Biochemist: How does a binder grip a surface that is both strongly acidic and partly greasy? This site on a DUF4314 domain-containing protein from a Rhodocyclaceae bacterium combines a carboxylate-rich loop and helix, nonpolar side chains and a strand edge. Our binder is a nanobody, numbered sequentially like the target.

Target: MTDRAVDTRGHAVAVGDRIRILDITPDPDMDEDELEMVRFMIGSECEVDRIDEGGLVWVSMWWSCGDGTATSCAGLSSGQFERV

Starting nanobody: QVQLAESGGGLVQAGGSLRLSCAASGRTSSLKAMGWFRQAPGKERDFVAGIIVSSGSTYYADSVKGRFTITRDNYKNTLYLQMDSLKPEDTAVYYCKGERSSSSGTFIVDVWGQGTLVTVSS

Predicted complex (target, then binder):
Amino acid sequence: MTDRAVDTRGHAVAVGDRIRILDITPDPDMDEDELEMVRFMIGSECEVDRIDEGGLVWVSMWWSCGDGTATSCAGLSSGQFERV
Amino acid sequence: QVQLAESGGGLVQAGGSLRLSCAASGRTSSLKAMGWFRQAPGKERDFVAGIIVSSGSTYYADSVKGRFTITRDNYKNTLYLQMDSLKPEDTAVYYCKGERSSSSGTFIVDVWGQGTLVTVSS
């Protein structure tokens, strides 16, 4: 079980810590709605949801869409976030 | 973007059956997985059943195995949950979920419908 990661400055981060998203890598298959989500998420403060076996730090954000909702989840590498 | 709309909920007696539907519209070809979740009053939203779009593989919570069947109609872009042998503990709001993951797997969007209420009376 991976229980630690480091931010862009080498500071330790764990599940439940607050971080600021510095970057999210866009994939070529993202559509315009997803790219807008990415643009909004960059610069936002989020709580760490989990750290996966590859050491990515996962954060999420809720969105209203029509009568329902959506959740965007981003896996961030060390250079892509800072502990706040 | 994808939009999901659930229907088919209602009041049913224990031992009865219901069939839930989830109509998907919009950019539905990008979905990789779909599923059903439920939330009883005062509880967290729990997994019920899921299907992987490409393979057709299905997964069930232990509490519903053998009683519930998830299916998907690719032509209608509609997900179904056939619920048989219903029990009062199945009473909940049932939500449809659609999932898209970017090609690297590092960006995931989950889309949820508005929910449909199922009440199972004793």
């Amino acid at each position: 079980m991976t229980d630690r990661a480091v931010d862009t400055r080498g500071h330790a981060v764990a599940v439940g810590d607050r971080i600021r998203i510095l970057d999210i890598t866009p994939d070529p298959d993202m559509d315009e709605d997803e790219l807008e989500m990415v643009r909004f998420m960059i610069g936002s403060e989020c709580e760490v949801d989990r750290i996966d076996e590859g050491g990515l730090v996962w954060v999420s954000m809720w969105w209203s869409c029509g009568d329902g909702t959506a959740t965007s989840c981003a896996g961030l590498s060390s250079g892509q976030f800072e502990r706040v | 973007q994808v939009q999901l709309a659930e229907s088919g909920g209602g009041l049913v007696q224990a031992g009865g059956s219901l069939r839930l539907s989830c109509a998907a519209s919009g950019r539905t070809s990008s979905l990789k997985a779909m599923g059903w979740f439920r939330q009883a009053p005062g509880k967290e939203r729990d997994f019920v059943a899921g299907i992987i779009v490409s393979s057709g593989s299905t997964y069930y919570a232990d509490s519903v195995k053998g009683r519930f069947t998830i299916t998907r109609d690719n032509y209608k872009n509609t997900l179904y949950l056939q619920m048989d042998s219903l029990k009062p503990e199945d009473t909940a709001v049932y939500y449809c979920k659609g999932e898209r993951s970017s090609s690297s797997g590092t960006f995931i969007v989950d889309v949820w419908g508005q929910g449909t209420l199922v009440t199972v009376s004793s």

Structural biologist: All structures and outcomes here are computed, and none has been confirmed by experiment. Initially, the nanobody's CDR3 runs along the target strand from T69 to G75 and also reaches the acidic stretch from D27 to E34. Swaps always refer to the nanobody, and each round is compared with the parent sequence, the best design so far.

Biochemist: We begin in CDR3 with D110→Q/V111→H. What happens?

Structural biologist: Predicted affinity rises, and this becomes the parent sequence. Position 110 keeps its backbone hydrogen bond to target T71, and histidine, like valine, only grazes target T69 and A70. Binder R100 even loses a hydrogen bond to target D29, so the contacts don't explain the gain. Removing a negative charge near an acidic target may help.

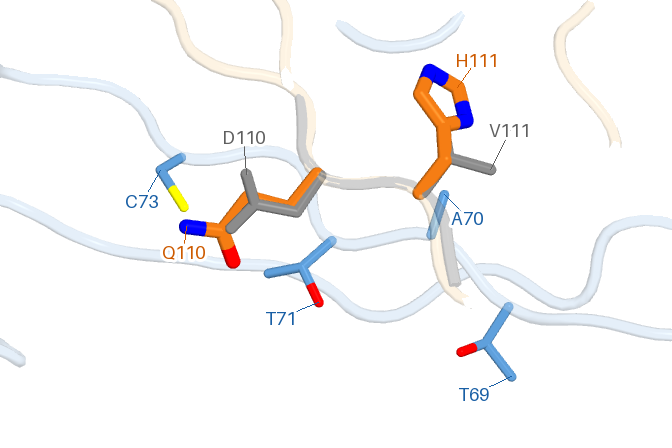
D110→Q/V111→H near target T69, A70, T71 and C73, with old side chains gray, new ones orange and target residues blue. Each close-up shows one of several predicted models, with close polar atoms joined by dashes; only those that persist from model to model count as bonds in the text.

Biochemist: What about I108→Q/H111→V?

Structural biologist: Predicted affinity falls, so we keep the parent. Glutamine preserves the backbone bond to target C73 and still lies against target W58, while the restored valine hardly touches anything. A polar amide is probably a poorer partner for tryptophan than isoleucine is, though losing the histidine could also matter.

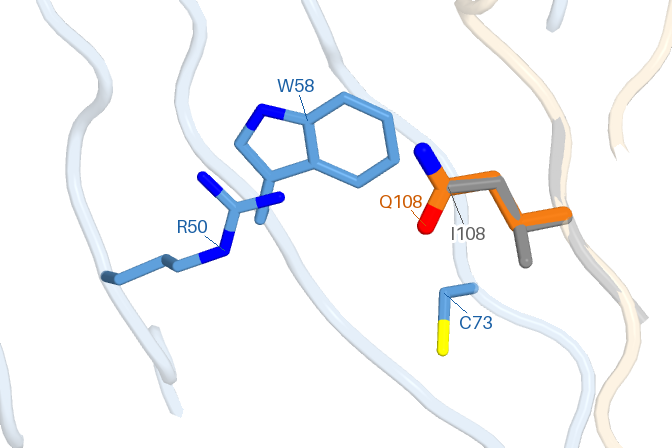
I108→Q beside target R50, W58 and C73.

Biochemist: And T106→P/Q110→E?

Structural biologist: There is a large fall in predicted affinity. Proline keeps the backbone bond to target G75 and adds packing against target L56 and W58, while glutamate still pairs with target T71. But the pose shifts, and binder R100, S102 and S104 lose contacts with the acidic loop. A stiffer backbone, the returning negative charge, or both could be responsible.

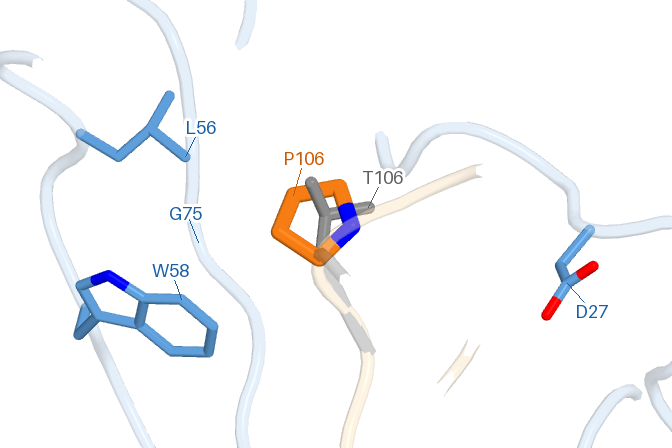
T106→P with target D27, L56, W58 and G75.

Biochemist: How does S101→R/S102→W fare?

Structural biologist: It lowers predicted affinity. Serine 101 only brushed target D29, and arginine finds no stable partner. Tryptophan spreads over target D27, D29, M30 and E34 and bonds to the D29 backbone, but the hydrogen bond from serine 102 to D27 is gone. Binder R100 also loses its salt bridge to D29. The added surface apparently doesn't repay those polar losses.

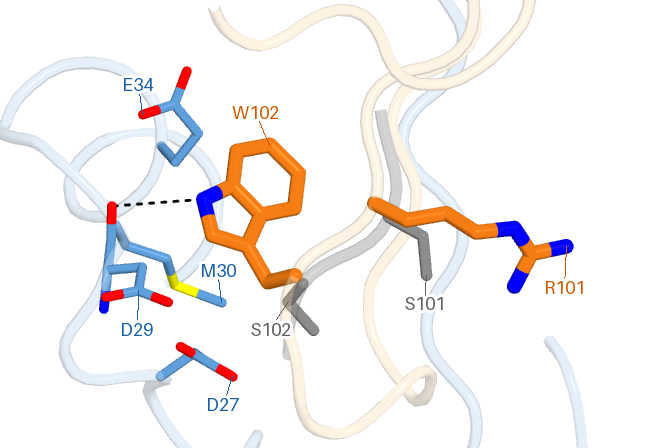
S101→R/S102→W near target D27, D29, M30 and E34.

Biochemist: Suppose we take S102→F/S103→Y.

Structural biologist: Predicted affinity drops. Phenylalanine covers the same target residues as tryptophan did. Tyrosine gives up serine 103's hydrogen bonds to target D29, reaching target T25, P26 and D27 instead, and binder S104 loses its bonds to D27. Small hydroxyl side chains seem better suited to these carboxylates than rings are.

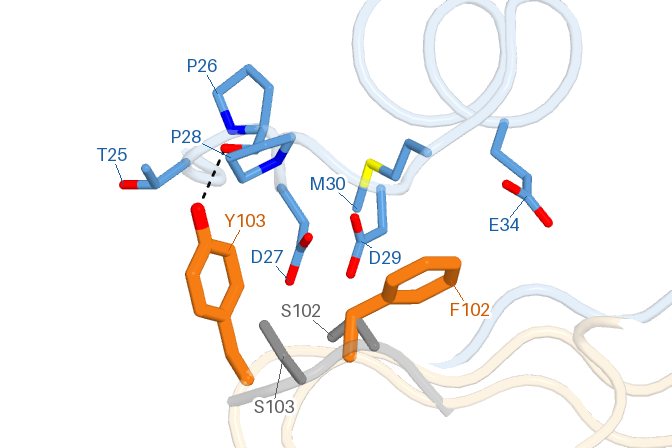
S102→F/S103→Y along target T25 to M30, with E34.

Biochemist: What comes of G105→W/Q110→N?

Structural biologist: The parent stays ahead, as predicted affinity falls. Tryptophan, like glycine, makes only glancing contact with target W58, and asparagine keeps the backbone bond to target T71. The differences lie elsewhere: binder S102 lets go of target D27 and M30, while binder S103 picks up D27. The bulky ring may rearrange the loop without adding useful packing.

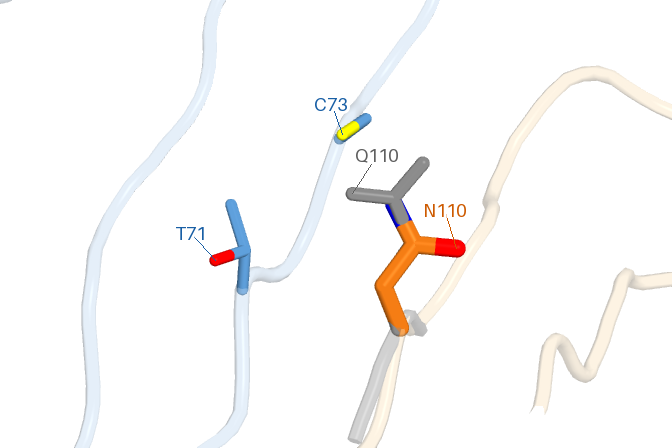
Q110→N beside target T71 and C73.

Biochemist: Next is G105→N/F107→K.

Structural biologist: Predicted affinity falls steeply, and the complex has no reliable arrangement from which to read new contacts. In the parent, glycine 105 hardly touches the target, whereas F107 nestles among target M30, E34, V38, M41, S72 and A74. Putting a charge in that largely nonpolar pocket is the likelier cause.

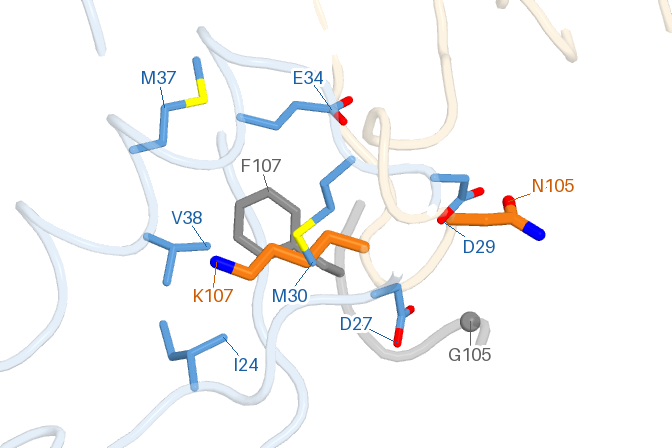
G105→N/F107→K laid onto the parent's pose, near target I24, D27, M30, E34, M37 and V38.

Biochemist: Where does R100→I/V109→T leave us?

Structural biologist: With lower predicted affinity. Arginine formed salt bridges with target D29 and E34, which isoleucine cannot do. Threonine gains a hydrogen bond to target S72 but loses valine's packing against target E34 and M37. Each swap removes a plausible chemical match, and new bonds from binder R27 to the acidic stretch appear not to compensate.

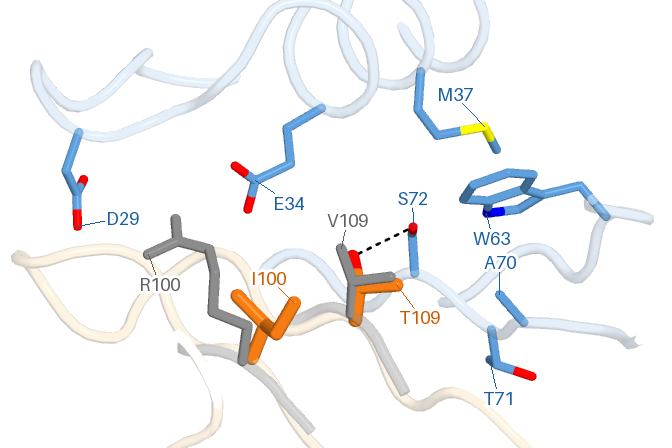
R100→I/V109→T with target D29, E34, M37 and S72.

Biochemist: And S102→L/I108→P?

Structural biologist: Predicted affinity plunges, and the nanobody's placement becomes too uncertain to interpret. Leucine has no hydroxyl to replace serine's bond to target D27. Proline has no backbone NH, so it would be expected to disturb the pairing that I108 makes with target C73, as well as changing the packing on target W58.

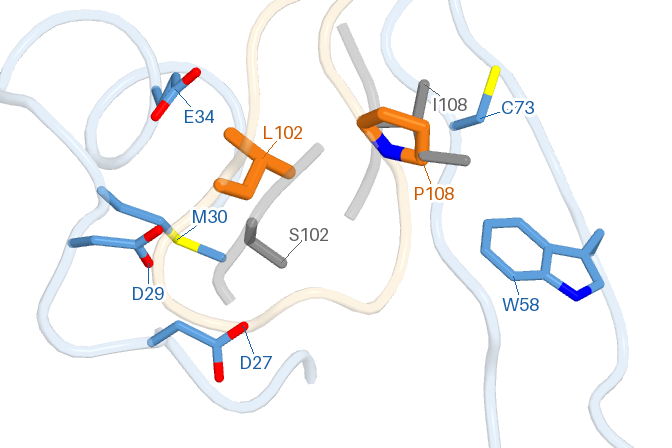
S102→L/I108→P laid onto the parent's pose, near target D27, M30, W58 and C73.

Biochemist: What does F107→I/I108→Q do?

Structural biologist: It brings a large fall in predicted affinity. Isoleucine reaches only target I24 and M30, leaving the rest of phenylalanine's pocket, and binder V109 loses target M37. Glutamine again holds target W58 and C73. Since I108→Q came with a milder fall earlier, the missing ring probably accounts for much of this one.

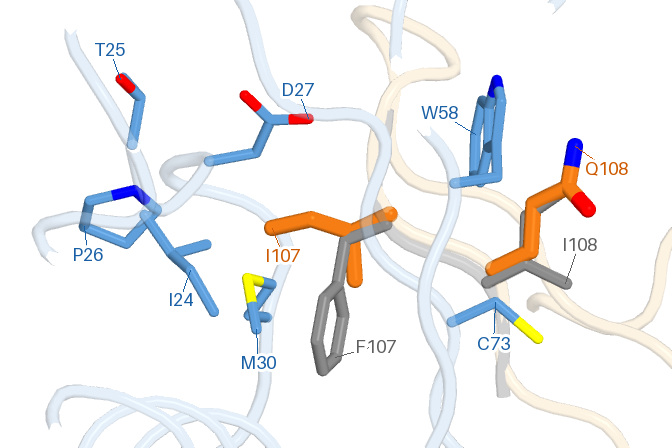
F107→I/I108→Q near target I24, M30, W58 and C73.

Biochemist: How about R100→K/G105→R?

Structural biologist: Predicted affinity rises, and both swaps enter the parent sequence. Where arginine 100 bridged target D29 and E34, lysine bridges target D31 and still rests against E34. In CDR1, binder R27 moves its salt bridge from D31 to target D33, and binder S30 gains a hydrogen bond to D31. Arginine 105, like glycine, only skims target D27 and W58. The redistributed salt bridges or the extra positive charge could explain the gain.

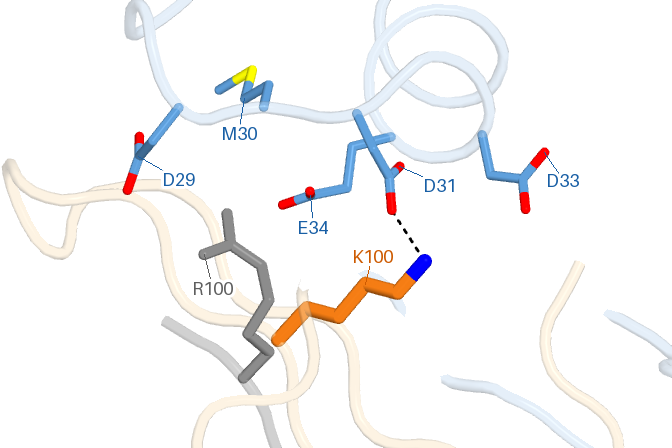
R100→K beside target D29, D31, D33 and E34.

Biochemist: From that parent, what about R27→G/T106→P?

Structural biologist: Down goes the predicted affinity. Glycine abandons arginine's packing on target D31 and D33 and its salt bridge to D33. Proline again keeps the backbone bond to target G75. Binder R105 gains salt bridges to target D27 and E34, but binder K32 loses one to target D29, and binder S102 loses its bond to D27. A weakened CDR1 hold is one plausible cause.

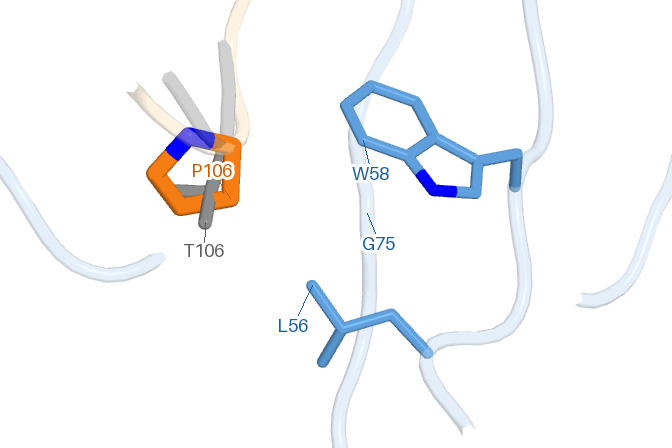
T106→P near target L56, W58 and G75.

Biochemist: And R27→D/S102→G?

Structural biologist: Predicted affinity falls sharply. Neither new residue keeps a stable contact, so the salt bridge to target D33 and the hydrogen bond to target D27 both disappear. Binder Q1 and S30 also lose their bonds to target D33 and D31. An aspartate facing this acidic patch is likely to be repelled, while glycine has no side chain to offer.

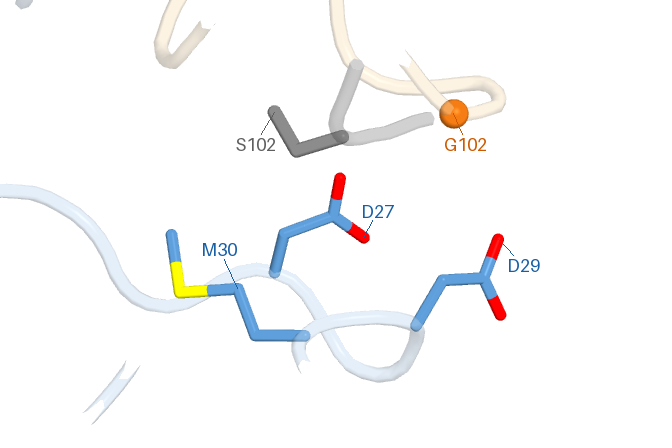
S102→G beside target D27, D29 and M30.

Biochemist: What is the result of F107→Y/V109→I?

Structural biologist: A large drop in predicted affinity, despite the conservative chemistry. Tyrosine hydrogen-bonds to target S72 and touches target I24, but loses target E34 and M41. Isoleucine rests on E34 in place of valine's partners, target M37 and S72. Binder R27 also loses target D33. These neighboring sites may be too closely fitted for an extra hydroxyl and an extra carbon together.

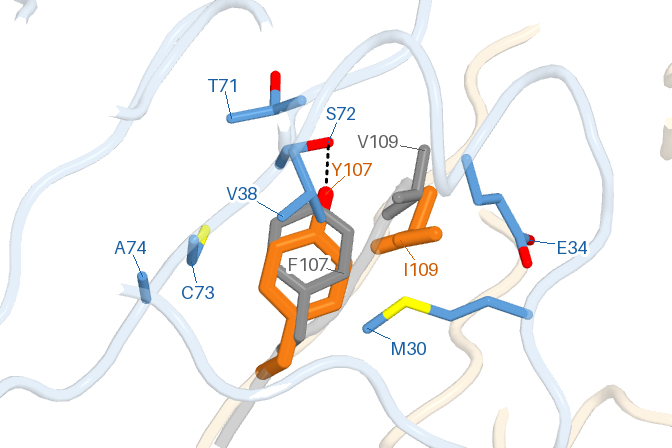
F107→Y/V109→I among target M30, E34, V38, S72 and A74.

Biochemist: Consider S102→L/V109→S.

Structural biologist: That pair reduces predicted affinity. Leucine holds neither of serine 102's partners, target D27 and M30, and binder S103 and S104 lose backbone bonds to that loop. Serine 109 hydrogen-bonds to target E34 but leaves target M37 and S72. As with threonine there, a new polar bond seems insufficient to cover the losses.

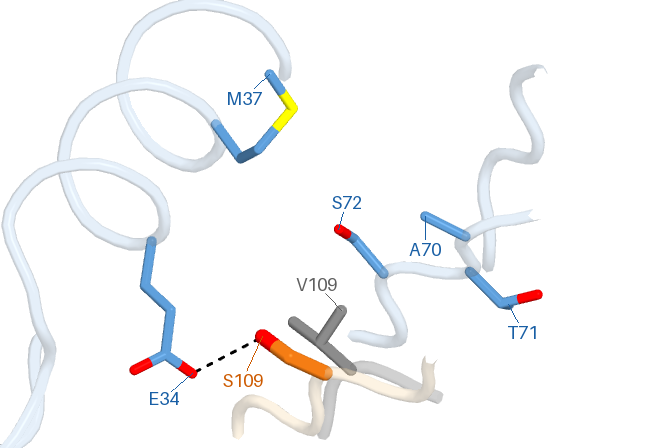
V109→S near target E34, M37 and S72.

Biochemist: What happens with F107→V/I108→N?

Structural biologist: Predicted affinity is far lower. Of phenylalanine's partners, valine retains just target M30 and V38. Asparagine keeps the backbone bond to target C73 but no longer packs against target W58, and binder S102 slips off the acidic loop. Strand pairing apparently cannot substitute for the nonpolar packing on either side of it.

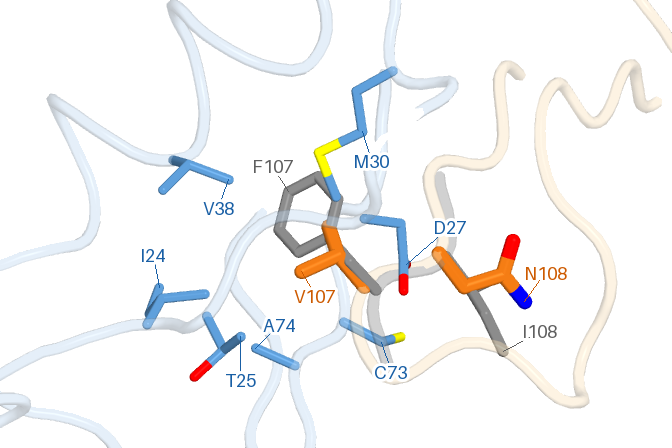
F107→V/I108→N with target I24, M30, V38, C73 and A74.

Biochemist: And S102→R/V109→M?

Structural biologist: Here predicted affinity falls a long way. Despite the nearby carboxylates, arginine 102 settles on nothing, and binder S103 and S104 again lose backbone bonds. Methionine keeps target M37 but trades target S72 for E34. Binder R105 gains salt bridges to target D27 and D29, which suggests that added charge pairing cannot replace the close fit of the serines.

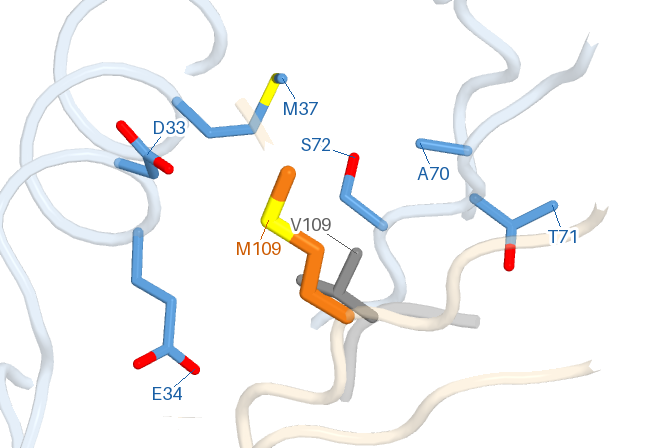
V109→M near target E34, M37, A70 and S72.

Biochemist: What about K100→S/V109→W?

Structural biologist: Predicted affinity suffers a large fall, and no dependable binding pose emerges. Serine cannot reproduce lysine's salt bridge to target D31, and tryptophan may be too big for valine's place against target M37 and S72. Both explanations rest on the parent's structure alone.

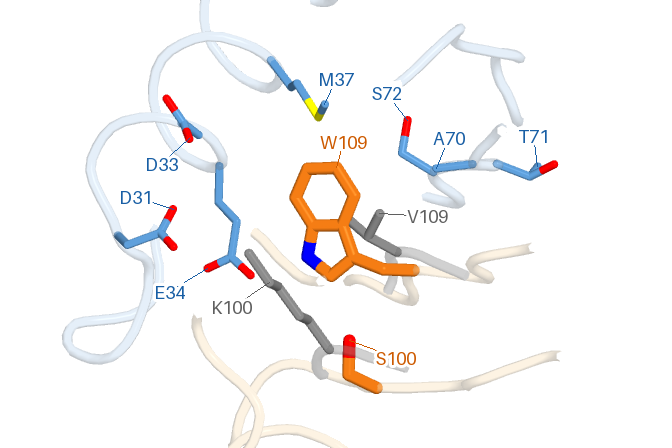
K100→S/V109→W with target D31, E34, M37 and S72.

Biochemist: How does R27→V/S30→A in CDR1 compare?

Structural biologist: Its predicted affinity falls below the parent's. Neither new side chain stays in contact, so the salt bridge to target D33 and the hydrogen bond to target D31 are lost. Binder K32 also loses its bridge to target D29. Nonpolar groups seem to have little to offer this patch.

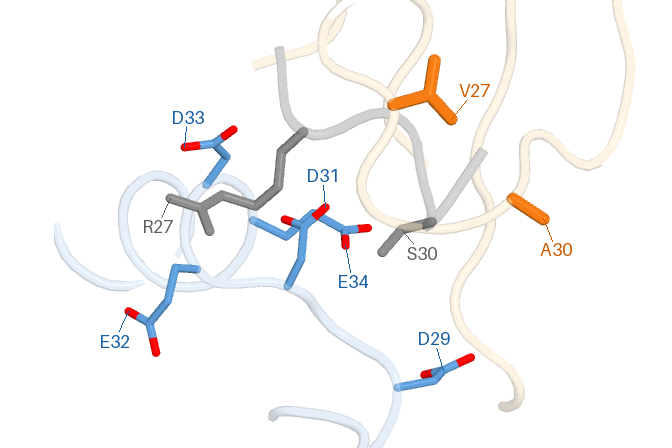
R27→V/S30→A beside target D29, D31, D33 and E34.

Biochemist: Which design comes out best overall?

Structural biologist: The one carrying R100→K/G105→R/D110→Q/V111→H. Its predicted affinity is far above that of the start, and its modelled interface is confident, with binder H111 now resting against target A70.

Final nanobody: QVQLAESGGGLVQAGGSLRLSCAASGRTSSLKAMGWFRQAPGKERDFVAGIIVSSGSTYYADSVKGRFTITRDNYKNTLYLQMDSLKPEDTAVYYCKGEKSSSSRTFIVQHWGQGTLVTVSS

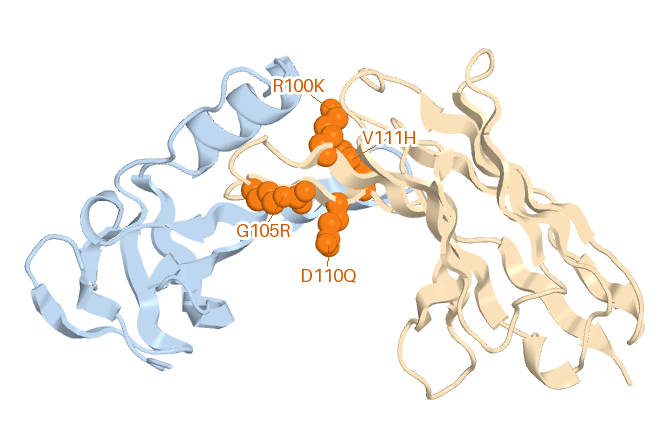
The whole final complex, with the target pale blue, the nanobody pale orange and side chains that differ from the start as orange spheres.

Biochemist: So what does this target want from a binder?

Structural biologist: Swaps came in pairs, so individual preferences are inferences. The predictions favor backbone pairing from binder positions 106, 108, 110 and 112 to target G75, C73, T71 and T69. Along that strand they favor phenylalanine at 107 in the pocket around target M30, V38 and M41, isoleucine at 108 against target W58, and compact valine at 109 against target M37.

For the acidic stretch, they favor small hydrogen-bonding serines at binder positions 30 and 102 to 104, and positive side chains where they can reach a partner: binder R27 to target D33, K32 to D29 and K100 to D31. Neutral glutamine at 110 and arginine at 105 fit the same preference for a more positive binder.

They disfavor new acids at binder positions 27 or 110, proline at 106 or 108, bulky side chains or glycine at 102, polar replacements at 108 or 109, larger ones at 109, and every replacement tried for F107.